# Mutating a minibinder against a bacterial four-helix bundle protein

Our target is a bacterial four-helix bundle protein.

Target sequence: MAVRKLESLDAWRVAQELAYQAYVLTLEQGLAKHFALIDQVRRASLSVPANIAEGYALGTTLQFLRCLKLALGSTVELKSHLAVLRRLPIRLDSDVNAVITLSDRVARMIIGLIRSLGCRPR

Starting minibinder: MSEKALRRLERYLELFESSAKHFEKLFKKHGGNEETVKDFLSRFAEVFAEKAKSSIARDLFRALS

Every structure and binding effect we discuss is computed by a model rather than measured.

## p.Glu50Gln/p.Lys51Arg

We begin in the binder's second helix. Glu50 has no steady partner, while Lys51 lies against target Ala50, hydrogen-bonds to Asn51 and forms a salt bridge with Glu54. The pair of mutations is predicted to be harmful, and the model cannot place the binder reliably. Arginine keeps the charge but may fit poorly, although either mutation could be responsible.

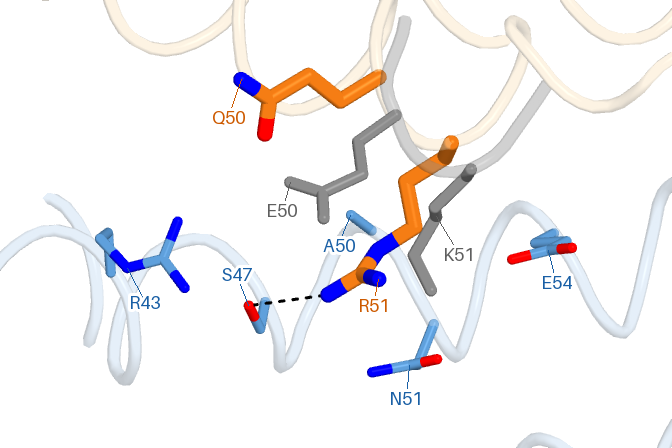
p.Glu50Gln/p.Lys51Arg near target Ala50, Asn51 and Glu54, with old side chains gray, new ones orange and target residues blue. The close-ups each come from a single predicted structure, whose polar contacts are dashed; the text follows the consensus of the predictions, so the two can differ.

## p.Ser19His

In the binder's first helix, Ser19 makes a backbone hydrogen bond to target Gln16. With histidine here, predicted affinity is lower than for the running best, still our starting design. His19 touches target Trp12 and Gln16 and hydrogen-bonds to Trp12, but binder His22 loses Trp12 and Leu26 loses Gln16. The ring probably crowds its neighbors.

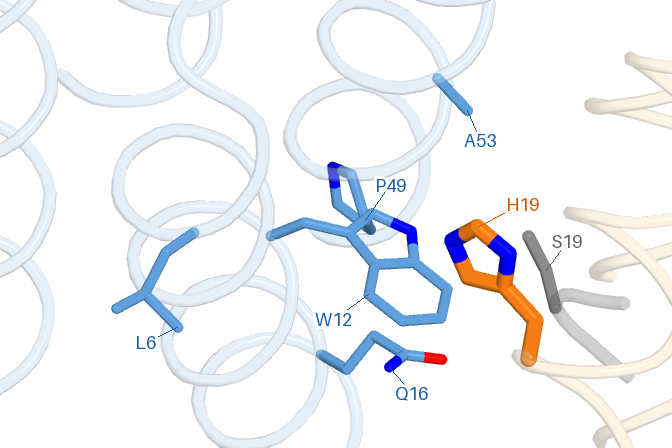
p.Ser19His beside target Trp12 and Gln16.

## p.Phe27Leu/p.Arg43His

Phe27, in the first helix, rests on target Tyr20. Binder Arg43, in the second, sits against the like-charged target Arg42. The modelled interface deteriorates sharply, leaving no dependable pose. Removing a repulsion should be useful, so we might suspect the lost phenyl ring, but the mutations are not tested separately.

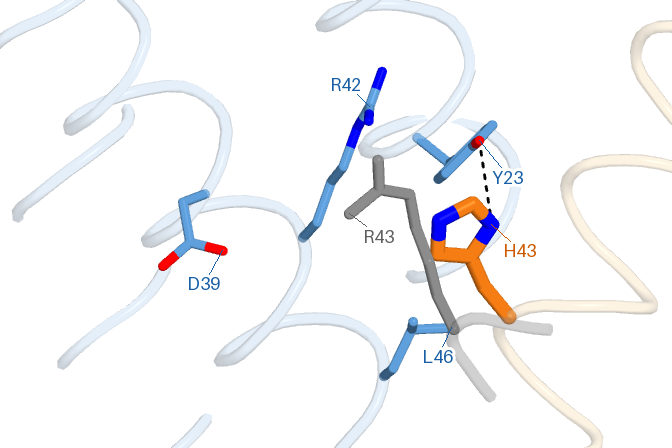
p.Arg43His near target Tyr23, Arg42 and Leu46.

## p.Gly32Met

Gly32 lies in the binder's loop, without a steady target contact. Methionine is predicted to be harmful. It reaches target Val24, and binder Arg8 and Arg11 find new partners, but Tyr12 and Ser19 lose their hydrogen bonds and Leu15 leaves target Ala57. Perhaps the loop needs glycine's flexibility to position the helices.

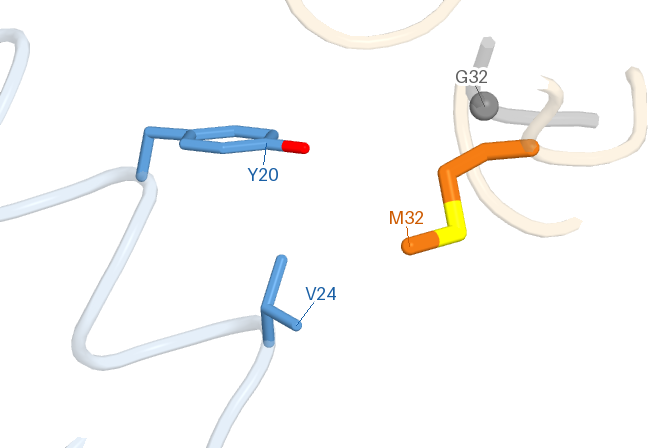
p.Gly32Met near target Tyr20 and Val24.

## p.Phe40Tyr

Back in the second helix, Phe40 nestles against target Tyr23 and Leu46. We add just a hydroxyl, and predicted affinity is far lower, with the binder's placement now uncertain. This hydrophobic site may have neither room nor a partner for a polar tip.

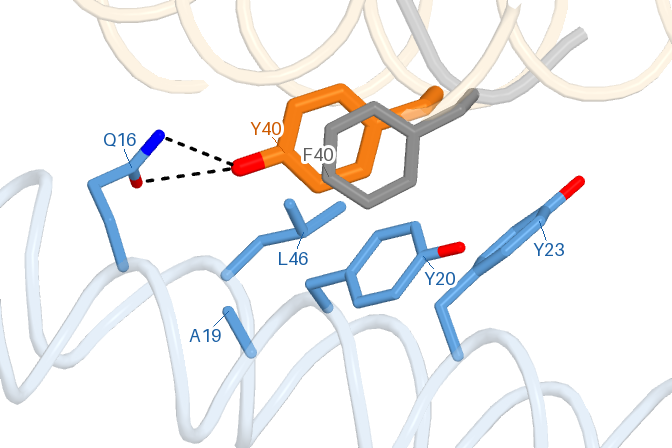
p.Phe40Tyr among target Ala19, Tyr20, Tyr23 and Leu46.

## p.Tyr12Met

Tyr12, in the first helix, leans on target Glu54 and hydrogen-bonds to it. Methionine is predicted to be harmless but no better, so we keep tyrosine. Met12 touches target Glu54 and Ala57, while binder Ser19, His22 and Leu26 each give up a contact. The tyrosine's hydrogen bond appears dispensable.

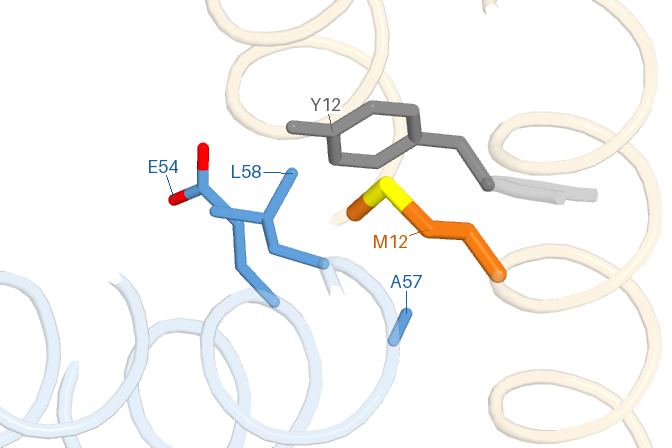
p.Tyr12Met beside target Glu54, Ala57 and Leu58.

## p.Tyr12Val/p.Phe40Val

Now we shrink both aromatics, Tyr12 at target Glu54 and Phe40 at target Tyr23 and Leu46. The pair is predicted to be very harmful, and no trustworthy complex emerges. Valine at position 40 plausibly leaves a cavity, though we cannot rule out a cost at position 12.

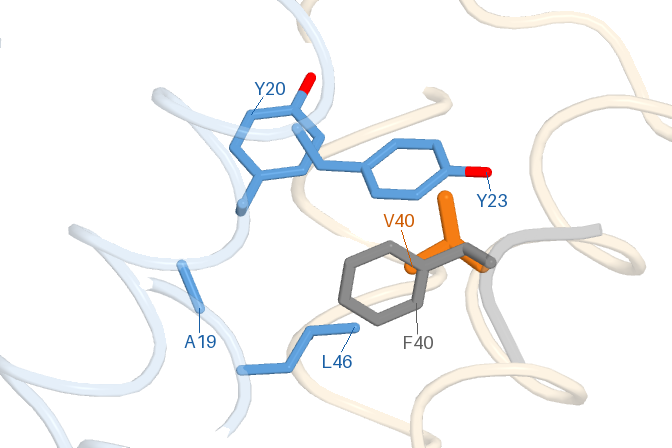
p.Phe40Val near target Tyr23 and Leu46.

## p.Leu26Thr/p.Phe40His

Leu26, in the first helix, covers target Gln16, Glu17 and Tyr20, and Phe40 again starts against Tyr23 and Leu46. The modelled interface deteriorates badly, and the binder has no settled position. Both replacements are smaller and more polar, so either could weaken the hydrophobic packing.

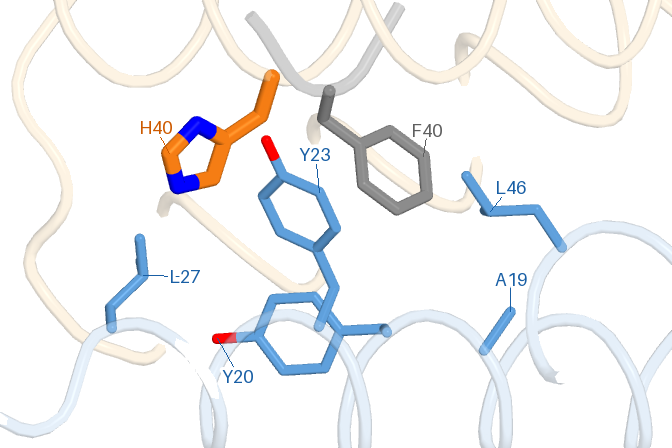
p.Phe40His among target Tyr20, Tyr23 and Leu46.

## p.His22Leu/p.Phe23Tyr

These are neighbors in the first helix. His22 touches target Trp12 and hydrogen-bonds to Gln16, while Phe23 lies over Gln16 and Ala19. Predicted affinity is lower, and the pose is doubtful. Leucine cannot make histidine's hydrogen bond, and tyrosine may bury a hydroxyl; we cannot tell which matters more.

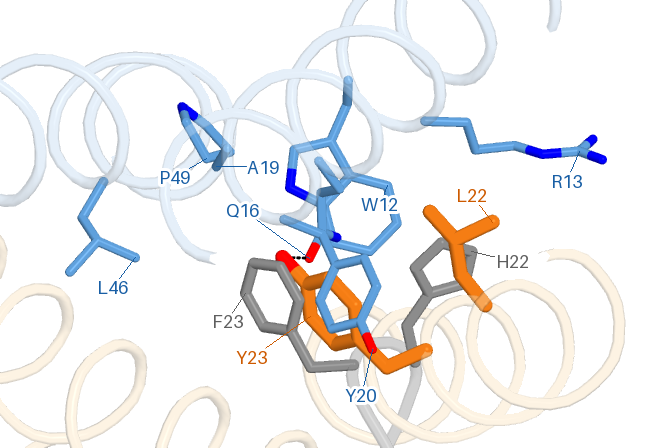
p.His22Leu/p.Phe23Tyr near target Trp12, Gln16 and Ala19.

## p.Phe48Ala

Phe48, in the second helix, covers target Ala50 and Ala53. Cutting it back to alanine is predicted to be severely harmful, and the model finds no convincing arrangement. Those target alanines offer little bulk, so the binder probably has to fill the space itself.

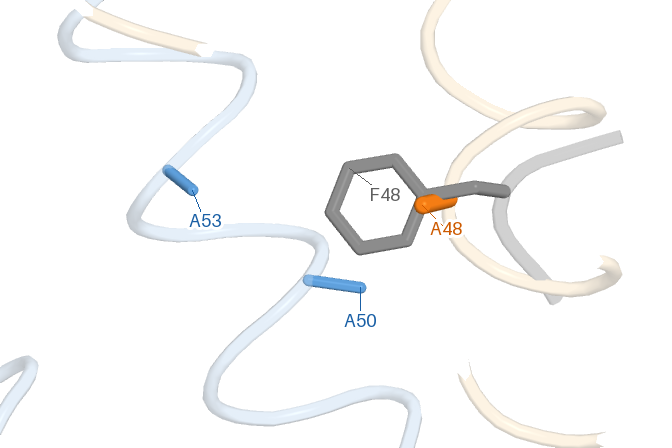
p.Phe48Ala opposite target Ala50 and Ala53.

## p.Phe27Tyr

We return to Phe27 and its contact with target Tyr20, this time keeping the ring. Predicted affinity is much lower, with no reliable pose to inspect. Together with the earlier design carrying leucine here, this suggests that the site needs phenylalanine's particular shape and nonpolar edge.

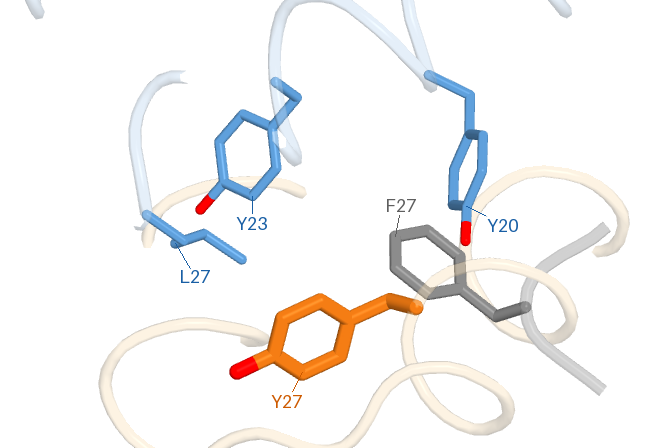
p.Phe27Tyr near target Tyr20, Tyr23 and Leu27.

## p.Lys51Leu

Here we change only Lys51, the partner of target Ala50, Asn51 and Glu54. The modelled interface deteriorates greatly, and the binding geometry becomes uncertain. Leucine can form neither the hydrogen bond nor the salt bridge. Since the design with arginine also suffers, lysine's slender shape may matter alongside its charge.

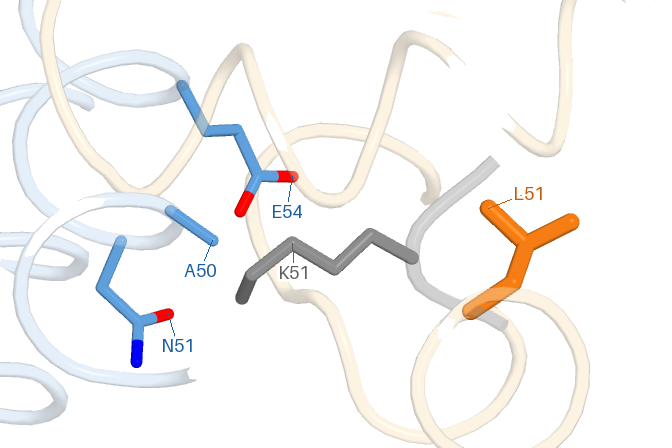
p.Lys51Leu, laid onto the earlier design's pose, beside target Ala50, Asn51 and Glu54.

## p.Ser18Ile

Ser18, in the first helix, only grazes target Glu7 and Trp12. With isoleucine, the modelled interface improves greatly, and this becomes the running best. Ile18 settles against target Val3 and Glu7, while binder Arg11, Tyr12 and Leu15 all gain contact with target Leu58. The larger hydrophobic side chain likely fills unused space and seats this end of the helix more snugly.

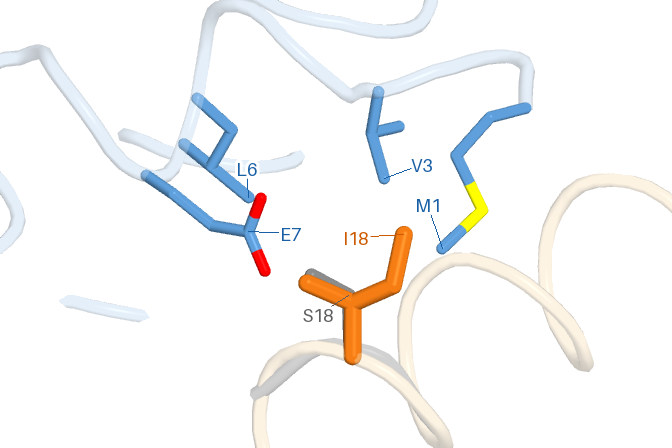
p.Ser18Ile near target Val3, Leu6 and Glu7.

## p.Phe44Lys

With Ile18 carried forward, we turn to Phe44, which presses on target Leu46 from the second helix. Lysine is predicted to be very harmful, and the model cannot settle on a complex. We have probably traded a broad nonpolar contact for a charge that is costly to bury.

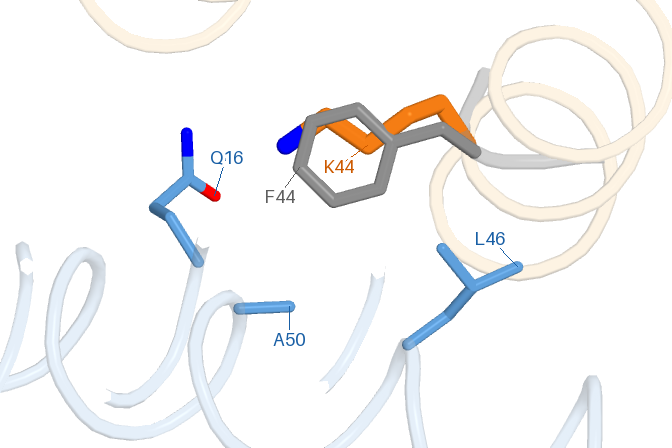
p.Phe44Lys, laid onto the earlier design's pose, near target Gln16, Leu46 and Ala50.

## p.Glu14Asp

Glu14, in the first helix, has no lasting contact with the target. Shortening it leaves predicted affinity about the same, and the running best stands. Asp14 finds no partner either, so presumably the target hardly senses the difference.

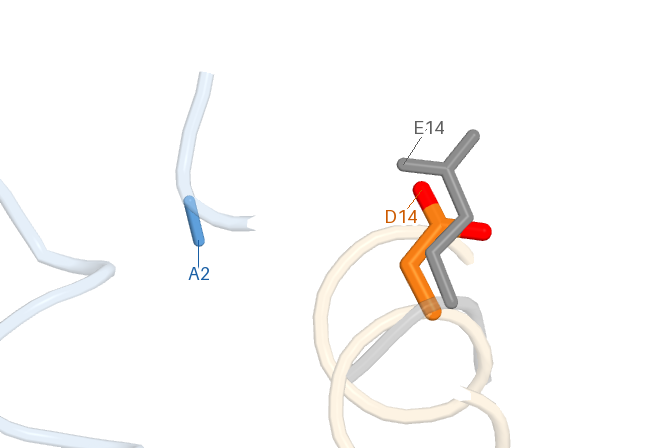
p.Glu14Asp with target Ala2.

## p.Phe23Leu/p.Phe44Met

This design changes a ring on each helix: Phe23, against target Gln16 and Ala19, and Phe44, against target Leu46. Predicted affinity falls steeply, and the pose is unreliable. Both replacements are hydrophobic, which suggests that size and shape also count at one or both sites.

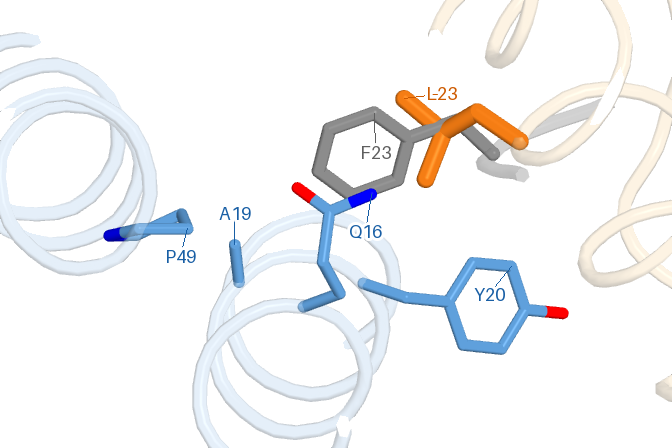
p.Phe23Leu, laid onto the earlier design's pose, near target Gln16, Ala19 and Tyr20.

## p.His30Arg/p.Arg43Asp

His30, late in the first helix, touches target Tyr20, and binder Arg43 still faces the positive target Arg42. The pair is predicted to be helpful and joins Ile18 in the running best.

Arg30 keeps the Tyr20 contact and adds a salt bridge to target Glu17. Asp43 removes the like-charge pairing and hydrogen-bonds to target Tyr23. Farther away, contacts shuffle: binder Arg8 reaches target Leu58 as Arg11 and Leu15 leave it, Arg11 bonds to the target Tyr56 backbone, and Ile18 loses target Val3. Better charge matching is a plausible explanation, but neither mutation can take the credit alone.

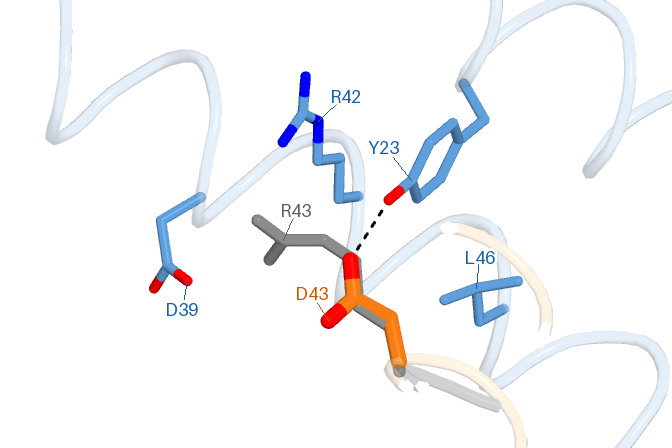
p.Arg43Asp near target Tyr23, Asp39 and Arg42.

## p.Gly32Met/p.Thr36His

Gly32 still has no steady partner in the loop, and Thr36, in the second helix, just brushes target Leu27. Against the new running best, the modelled interface deteriorates markedly. Met32 reaches target Tyr20 and Val24, and His36 meets Leu27. Yet binder Arg11 loses its bond to Tyr56, Tyr12 leaves Leu58 and Leu15 leaves Leu6. As with methionine alone, bulk near the loop seems to disturb the far end of the interface.

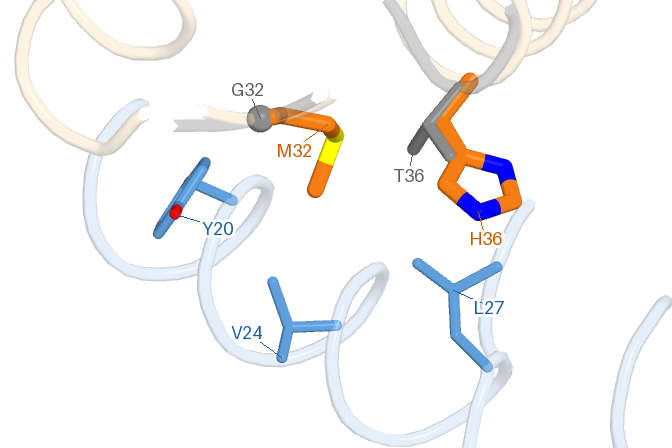
p.Gly32Met/p.Thr36His near target Tyr20, Val24 and Leu27.

## p.Leu15Val

Leu15, in the first helix, sits among target Leu6, Ala53, Tyr56 and Ala57. Valine is predicted to be harmless, with no gain, so leucine stays. Val15 keeps these partners except Tyr56; binder Arg11 gains a bond to the Ala57 backbone, and Tyr12 loses Ala57. A smaller hydrophobic residue apparently suffices.

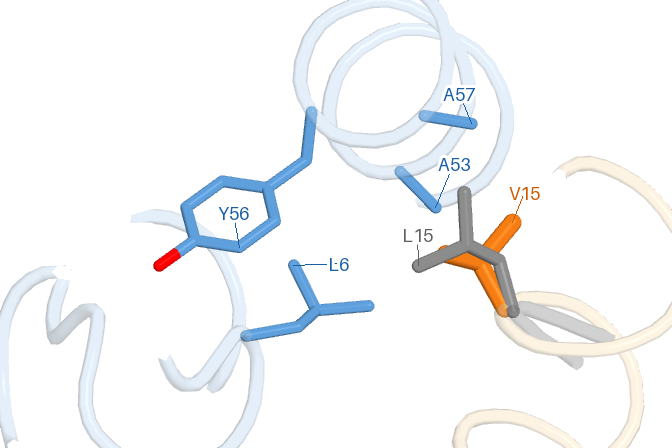
p.Leu15Val among target Leu6, Ala53, Tyr56 and Ala57.

## The resulting design

Our best design overall carries p.Ser18Ile/p.His30Arg/p.Arg43Asp. Its predicted affinity is far higher than at the start, and the model is confident in its interface.

Final sequence: MSEKALRRLERYLELFEISAKHFEKLFKKRGGNEETVKDFLSDFAEVFAEKAKSSIARDLFRALS

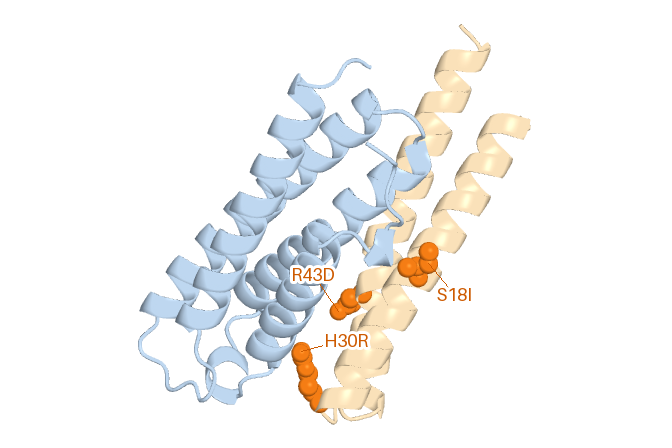
The final complex, with the target pale blue, the binder pale orange and side chains that differ from the start as orange spheres.

## What this target wants from a binder

The predictions favor a core of binder phenylalanines: Phe23 at target Gln16 and Ala19, Phe27 at Tyr20, Phe40 at Tyr23 and Leu46, Phe44 at Leu46, and Phe48 at Ala50 and Ala53. Every design altering one fares worse, even with tyrosine, although Phe23 changes only alongside other mutations. The same caution applies to keeping binder His22 and Leu26.

Around that core, the predictions favor hydrophobic isoleucine at binder position 18, by target Glu7 and Trp12, a small residue at 19, and lysine at 51, by target Asn51 and Glu54. They also favor, as a pair, arginine at 30 to meet target Glu17 and aspartate at 43 to meet target Tyr23. Positions 12, 14 and 15 tolerate methionine, aspartate and valine, respectively.

They argue against shrinking the core rings, adding hydroxyls or charge to them, and replacing the loop's Gly32 with something bulky. For this target, a new contact is predicted to be worthwhile when the rest of the interface stays well seated.